The target is a PD-(D/E)XK endonuclease-like domain-containing protein from Eubacteriales. The site considered here is made mostly of helices and loops, with a small contribution from strand residues.

Target sequence: MGMTVEVPELPELTFDEASHIYRLNGDIIPSVSKLMEPLKDQCYGGISKRTLENAAIKGSAVHNSIENWIKFGIDDIPSEHRGYFNGFVEWWKQYKPRVFGSEVRIYHKLMRYGGTIDLLCEIGGLLELIDFKTTYTLLEMACGVQLEAYSQALISHGITPQRKHILHLKKDGKWSFREFPAKDPARCRVVGALKCLYDYEQSYK

The binder is a 115-residue nanobody that starts as: QLQLVESGGGLVQAGGSMRLSCAASRNIDDLGMGWHRQAPGKQRELVAKIYGRFTEYADSVKGRFTISRDNTKNTVYLQMNSLKVEDTAVYYCAAYDDDTDEEYWGQGTQVTVSS

The two are predicted to dock like this:
Amino acid sequence: MGMTVEVPELPELTFDEASHIYRLNGDIIPSVSKLMEPLKDQCYGGISKRTLENAAIKGSAVHNSIENWIKFGIDDIPSEHRGYFNGFVEWWKQYKPRVFGSEVRIYHKLMRYGGTIDLLCEIGGLLELIDFKTTYTLLEMACGVQLEAYSQALISHGITPQRKHILHLKKDGKWSFREFPAKDPARCRVVGALKCLYDYEQSYK
Amino acid sequence: QLQLVESGGGLVQAGGSMRLSCAASRNIDDLGMGWHRQAPGKQRELVAKIYGRFTEYADSVKGRFTISRDNTKNTVYLQMNSLKVEDTAVYYCAAYDDDTDEEYWGQGTQVTVSS
Repeated sequence: MGMTVEVPELPELTFDEASHIYRLNGDIIPSVSKLMEPLKDQCYGGISKRTLENAAIKGSAVHNSIENWIKFGIDDIPSEHRGYFNGFVEWWKQYKPRVFGSEVRIYHKLMRYGGTIDLLCEIGGLLELIDFKTTYTLLEMACGVQLEAYSQALISHGITPQRKHILHLKKDGKWSFREFPAKDPARCRVVGALKCLYDYEQSYK
Repeated sequence: QLQLVESGGGLVQAGGSMRLSCAASRNIDDLGMGWHRQAPGKQRELVAKIYGRFTEYADSVKGRFTISRDNTKNTVYLQMNSLKVEDTAVYYCAAYDDDTDEEYWGQGTQVTVSS
């Protein structure tokens, strides 16, 4: 008998897909992506905004098809993204995750930031927090902080991931599955610093 | 359409240095660029890649190889130092266009490291 994790229903948290805004009891809160902007800007300087936006559109399309496959068994991946999806299916066959939630919307109760977790599951008797990436490069510095932000939000709701991974999906159908430390005090401090910076900037608006 | 032409390969003694160049037929500012290699009887493997200011290296070349680019010349470089016999391979330049999700490859240049 495997572990049981109940992903909470959070009616107080809303997400408007058109505006990409999270609200907690009607109040706007920053997304994890918004908090990450200073780190992303440092790393992706020199790449045009349009190019980065197009990469994000690709990522969203792949994530949507993965969610549909997990929830409904539907393979609706656009042909141009087939390789990324094939990599996901090969990973799934190898690791055989038992899913507790996909596309899980969550917020941090005290720090009040929101985000969407790609996959919360059991692998080998351990609770796994997994984020999918389809980017050309895997920016470990930003990925680790993003995973920590999701982990801290889950912890604020009593859910403690035992392992954290990035599943890096590639156009040719190859993939890598990179583990990050379950306990990561340094990255936890970075999340705190990013939220502090965000709050400071908002105090001048 | 993007053409990539590698140059700078050849024969070098172990412990030596070599610089590979990859000339692109158009602007590379927004492209992911990389070097791969294929030794005889082995699969092609990533050596290094660059996207924006971010670089990534295979563990086997970290500290010895440096990828860089000169966008004004539409050229990417691979500086290879402290070369070893196991670095012997055909080296391929690759480009990735996030706008079109397309990959482009050069013809390759032979690097041979003699003991």

Residues are numbered sequentially along each chain, not by an antibody scheme. Each mutant is compared with the parent, meaning the best design so far. All structures and outcomes here are predicted rather than measured.

## Mutant 1: Glu56His

Glu56His, in the binder's CDR2, scores below the parent. It trades a negative charge for a mostly neutral ring, but neither design is placed reliably on the target, so contacts cannot explain the drop.

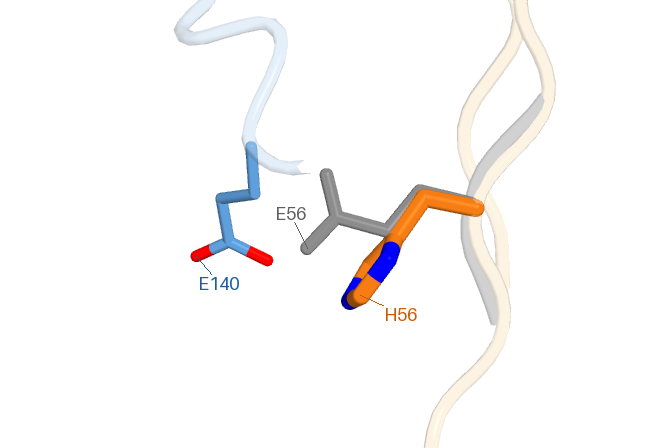
Glu56His near target Glu140, with the old binder laid onto the new pose, the old side chain in gray, the new one in orange and the target in blue. Dashes in these pictures mark polar contacts in a single prediction; the text follows the consensus of the predictions, so the two can differ.

## Mutant 2: Gly32Met/Tyr51Val

Gly32Met/Tyr51Val also scores below the parent. CDR1 gains a long side chain where it had none, and CDR2 loses an aromatic ring. The pose remains uncertain, and the two effects cannot be separated.

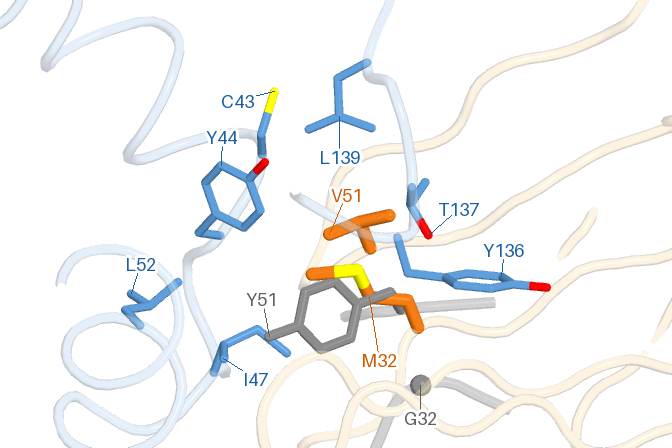
Gly32Met/Tyr51Val, with target residues including Tyr44, Ile47 and Tyr136.

## Mutant 3: Glu56Tyr

With Glu56Tyr, the design comes in below the parent. Two different rings have now fared worse than glutamate here. That may reflect a preference for the acid, though there is no dependable pose to show a partner for it.

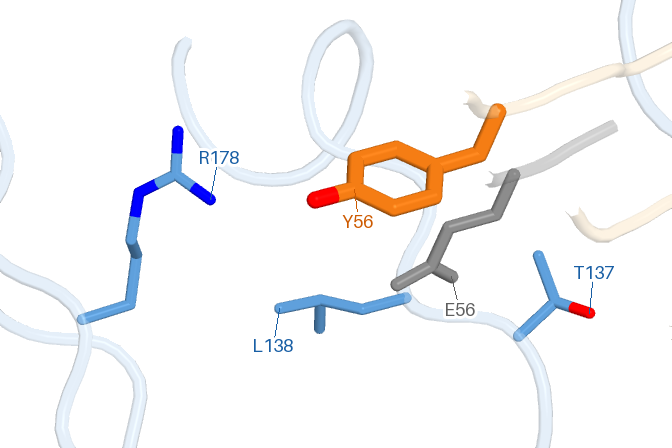
Glu56Tyr beside target Thr137, Leu138 and Arg178.

## Mutant 4: Tyr51Arg/Asp99Ser

Tyr51Arg/Asp99Ser scores below the parent, which is still the starting design. Adding a base to CDR2 and removing an acid from CDR3 both make the binder more positive, but its placement is too uncertain to say whether charge is the cause.

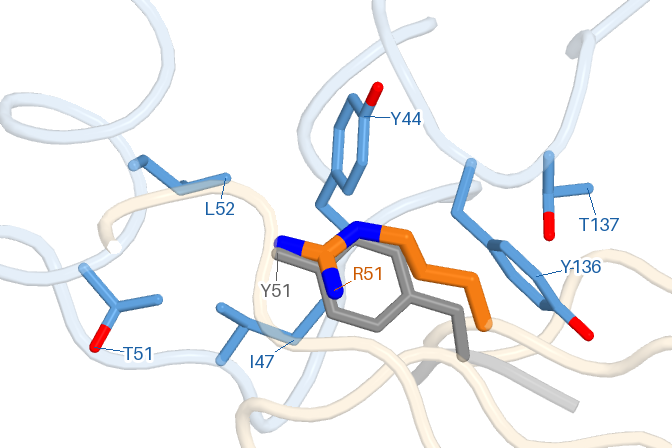
Tyr51Arg, with target residues including Tyr44, Ile47 and Tyr136.

## Mutant 5: Asp98Glu

Asp98Glu, in CDR3, scores above the parent and is carried forward. The binder now has a credible pose, in which its Glu98 rests against target Ala55, forms a salt bridge with Lys58 and hydrogen-bonds to the backbone of Tyr136. The charge is unchanged, so the likely benefit is reach: one more methylene may let the carboxylate engage both a helix and a loop of the target.

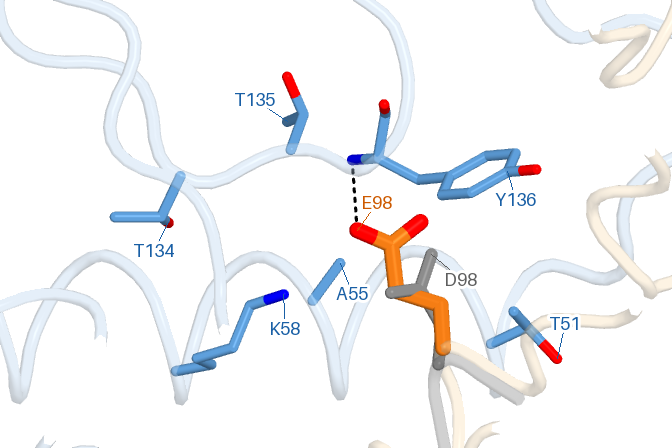
Asp98Glu, with target residues including Ala55, Lys58 and Tyr136.

## Mutant 6: Asp30Ser

The CDR1 mutation Asp30Ser falls below the parent. The parent's Asp30 lies against target Ile47, Ser48 and Thr51, hydrogen-bonding to both hydroxyls and to the Ser48 backbone. Serine is shorter and neutral, and probably cannot serve so many partners at once. The mutant has no reliable pose.

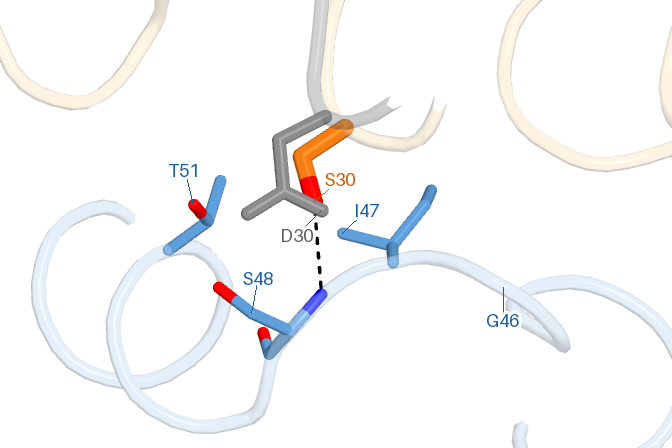
Asp30Ser beside target Gly46, Ile47, Ser48 and Thr51.

## Mutant 7: Asp101Leu

Asp101Leu, in CDR3, scores below the parent. The binder's Asp101 forms salt bridges with target Lys58 and Lys171 and a hydrogen bond with Tyr84, while its backbone also bonds to Lys171. Leucine has a similar branched shape but no charge or polar side-chain atoms, which plausibly explains why the pose becomes uncertain.

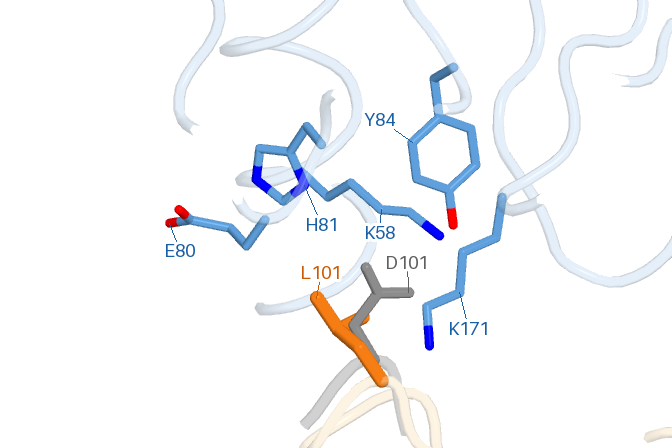
Asp101Leu, with target residues including Lys58, Tyr84 and Lys171.

## Mutant 8: Gly52Ala

Gly52Ala, in CDR2, scores about level with the parent and is not kept. Glycine only grazes target Cys43, Gly45 and Ile47, whereas alanine packs against target Tyr44 and Ile47. Next door, however, binder Arg53 loses its backbone hydrogen bond to target Cys43. The gain and the loss may cancel.

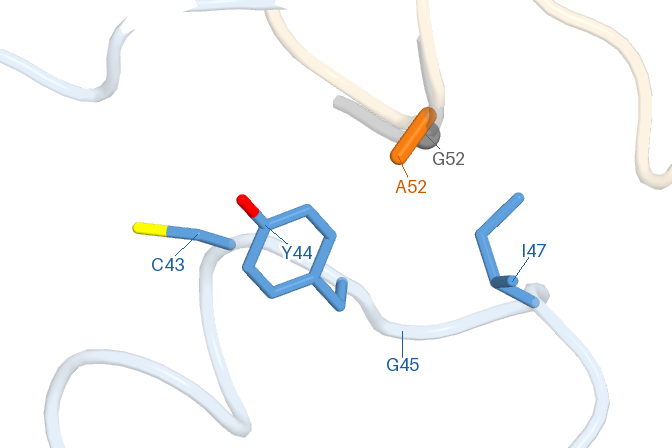
Gly52Ala beside target Cys43, Tyr44, Gly45 and Ile47.

## Mutant 9: Tyr51Val/Phe54Ile

Together, Tyr51Val/Phe54Ile put the design below the parent. In the parent's CDR2, Tyr51 nestles among target Tyr44, Ile47, Tyr136 and Thr137, and Phe54 touches target Leu139. Both replacements are hydrophobic but smaller, and the binder no longer docks convincingly. Valine may be too short to span the patch that tyrosine covers, although no mutant tests it alone.

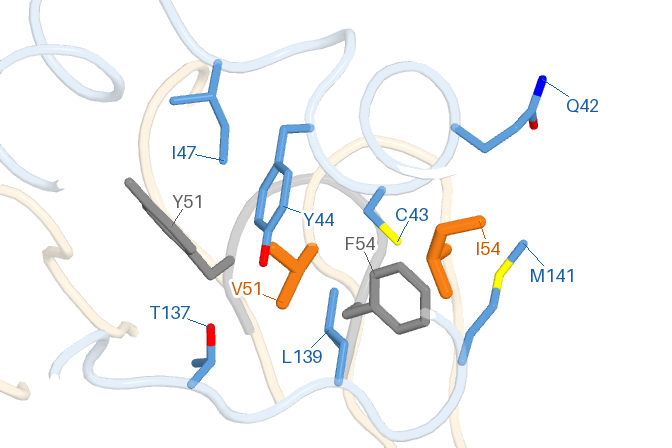
Tyr51Val/Phe54Ile, with target residues including Tyr44, Ile47, Thr137 and Leu139.

## Mutant 10: Arg53Leu/Phe54Ser

Arg53Leu/Phe54Ser scores far above the parent and takes its place. At binder position 53, leucine gives up arginine's hydrogen bond to the target Gln42 backbone, but keeps the backbone bond to target Cys43 and now packs against that residue. At position 54, serine exchanges the ring's contact with target Leu139 for a hydrogen bond to target Thr137.

The wider interface shifts too. Binder Lys49 meets target Thr137, binder Glu56 bonds to the target Leu138 backbone, and binder Tyr96 meets target Lys171. Meanwhile binder Glu98 loses its bond to target Tyr136, and binder Asp101 its links to target Lys58 and Tyr84. A less bulky CDR2 may settle better against the loop around target Thr137, but neither mutation can be credited alone.

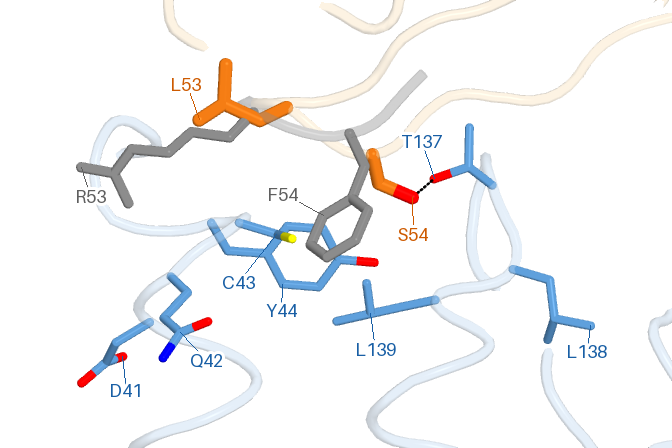
Arg53Leu/Phe54Ser, with target residues including Gln42, Cys43, Thr137 and Leu139.

## Mutant 11: Glu56Ser

Glu56Ser drops far below the new parent. Glutamate lies against target Thr137 and reaches the Leu138 backbone, whereas serine makes no consistent contact. Binder Lys49 and Tyr51 also lose hold of target Tyr136, while binder Leu53 and Ser54 add contacts around target Cys43. This suggests that the long acid anchors CDR2 to the loop carrying target Tyr136.

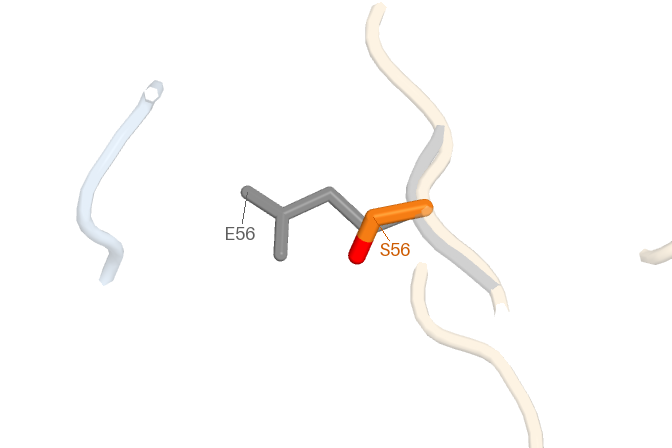
Glu56Ser, with the old binder laid onto the new pose and no target residue near enough to draw.

## Mutant 12: Tyr51Phe

Tyr51Phe scores above the parent and is kept. The ring still sits against target Tyr44, Ile47 and Tyr136, but trades target Thr137 for Leu52. Binder Glu56 also gains a salt bridge with target Lys170. Removing the hydroxyl probably suits this largely hydrophobic patch while preserving the ring, which the earlier valine and arginine mutants lack.

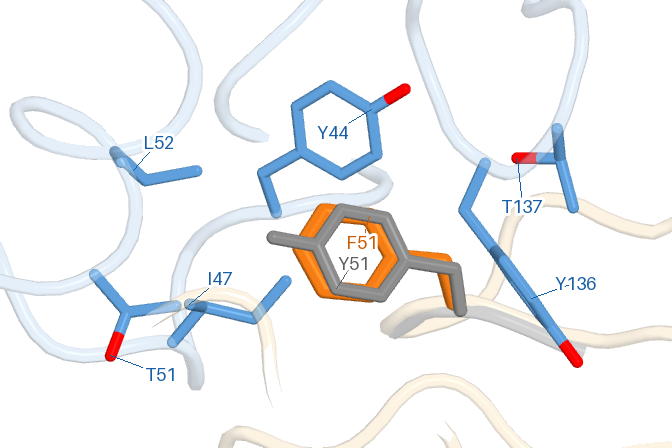
Tyr51Phe, with target residues including Tyr44, Ile47, Leu52 and Tyr136.

## Mutant 13: Ser54Tyr

With Ser54Tyr, the design scores far below the parent. In place of serine's hydrogen bond to target Thr137, tyrosine presses against target Cys43, Thr137, Leu138 and Leu139 and bonds to the backbones of Cys43 and Leu138. CDR3 even gains polar contacts with target Lys58 and Tyr84.

Yet binder Glu56 loses its contacts with target Thr137, Leu138 and Lys170. The large ring appears to displace a more valuable neighbor, a reminder that added contacts need not improve a design.

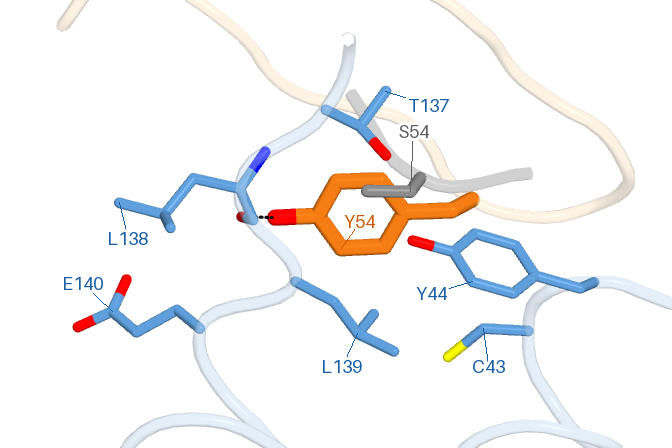
Ser54Tyr, with target residues including Cys43, Thr137, Leu138 and Leu139.

## Mutant 14: Asp30Tyr

Asp30Tyr lands far below the parent. In this parent, Asp30 has a salt bridge with target Arg50 as well as its hydrogen bonds to target Ser48 and Thr51. A bulky neutral ring presumably cannot reproduce that compact polar network, and no trustworthy pose remains.

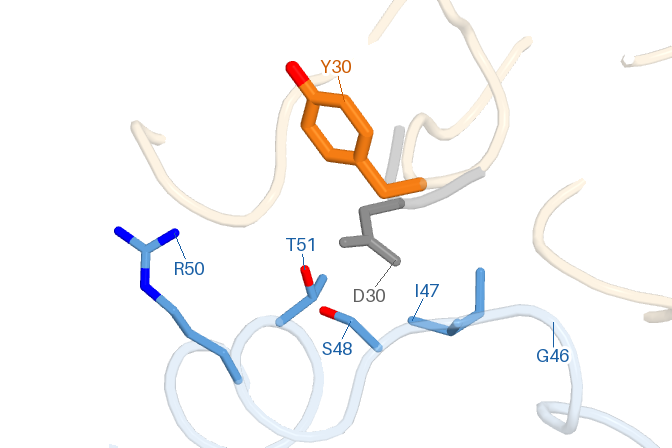
Asp30Tyr, with target residues including Ser48, Arg50 and Thr51.

## Mutant 15: Tyr96Asp

The CDR3 mutation Tyr96Asp scores on a par with the parent, so tyrosine stays. Its ring leans on target Tyr136 and Lys171, while aspartate keeps the first contact and makes the second a salt bridge. The backbone of binder Asp101 gains a bond to target Lys171, but binder Phe51 loses touch with target Leu52. Charge pairing seems roughly to offset the lost packing.

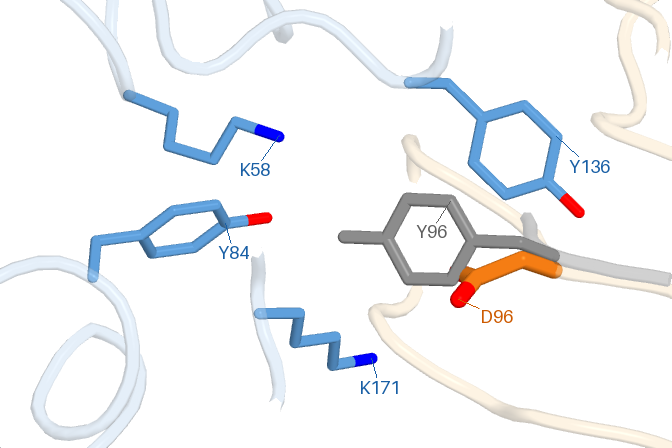
Tyr96Asp beside target Lys58, Tyr84, Tyr136 and Lys171.

## Mutant 16: Asp30Leu

Asp30Leu scores far below the parent. Leucine merely brushes target Gly46, Ile47, Ser48 and Thr51, without aspartate's hydrogen bonds or salt bridge, and binder Phe51 loses contact with target Tyr136. Small polar, aromatic and aliphatic replacements all fare worse here, which points to a need for the carboxylate itself.

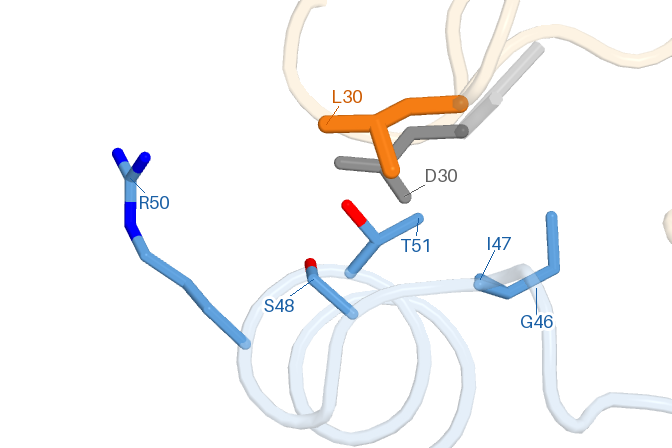
Asp30Leu, with target residues including Ile47, Ser48, Arg50 and Thr51.

## What the target favors

The best design is mutant 12, which carries Tyr51Phe/Arg53Leu/Phe54Ser/Asp98Glu. It scores far above the starting design, and its interface is predicted with confidence.

Final sequence: QLQLVESGGGLVQAGGSMRLSCAASRNIDDLGMGWHRQAPGKQRELVAKIFGLSTEYADSVKGRFTISRDNTKNTVYLQMNSLKVEDTAVYYCAAYDEDTDEEYWGQGTQVTVSS

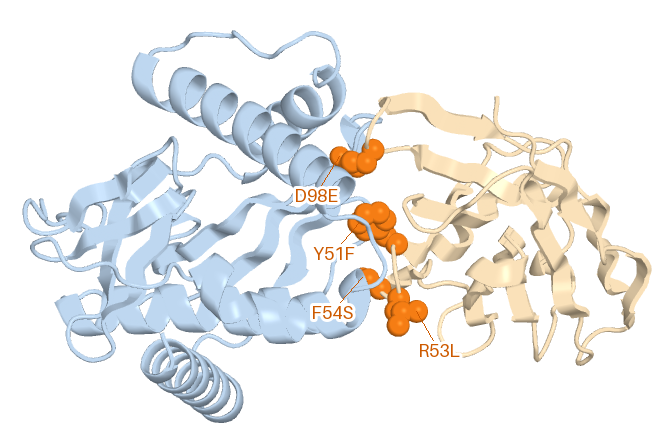
The whole final complex, with the target in pale blue, the binder in pale orange and the side chains that differ from the start as orange spheres.

The predictions favor a binder that meets this site's basic and polar residues with acids. In CDR1, Asp30 engages target Ser48, Arg50 and Thr51. In CDR2, Glu56 reaches target Lys170 and the Leu138 backbone. In CDR3, Glu98, Asp99 and Asp101 pair with target Lys58, Arg50 and Lys171, respectively. The longer acid is preferred at position 98, while Asp99 is never tested alone.

For packing, they favor phenylalanine at binder position 51, against target Tyr44, Ile47, Leu52 and Tyr136. Binder Leu53 and a small polar Ser54 are favored as a pair, and binder Lys49 adds contacts with target Tyr136 and Thr137. Binder position 52 tolerates alanine, and position 96 accepts tyrosine or aspartate.

The predictions argue against removing the acids at binder positions 30, 56 and 101, or putting a bulky tyrosine at 54, where it appears to crowd out Glu56. Less certainly, since the evidence comes from double mutants, they also disfavor giving up the aromatic ring at 51.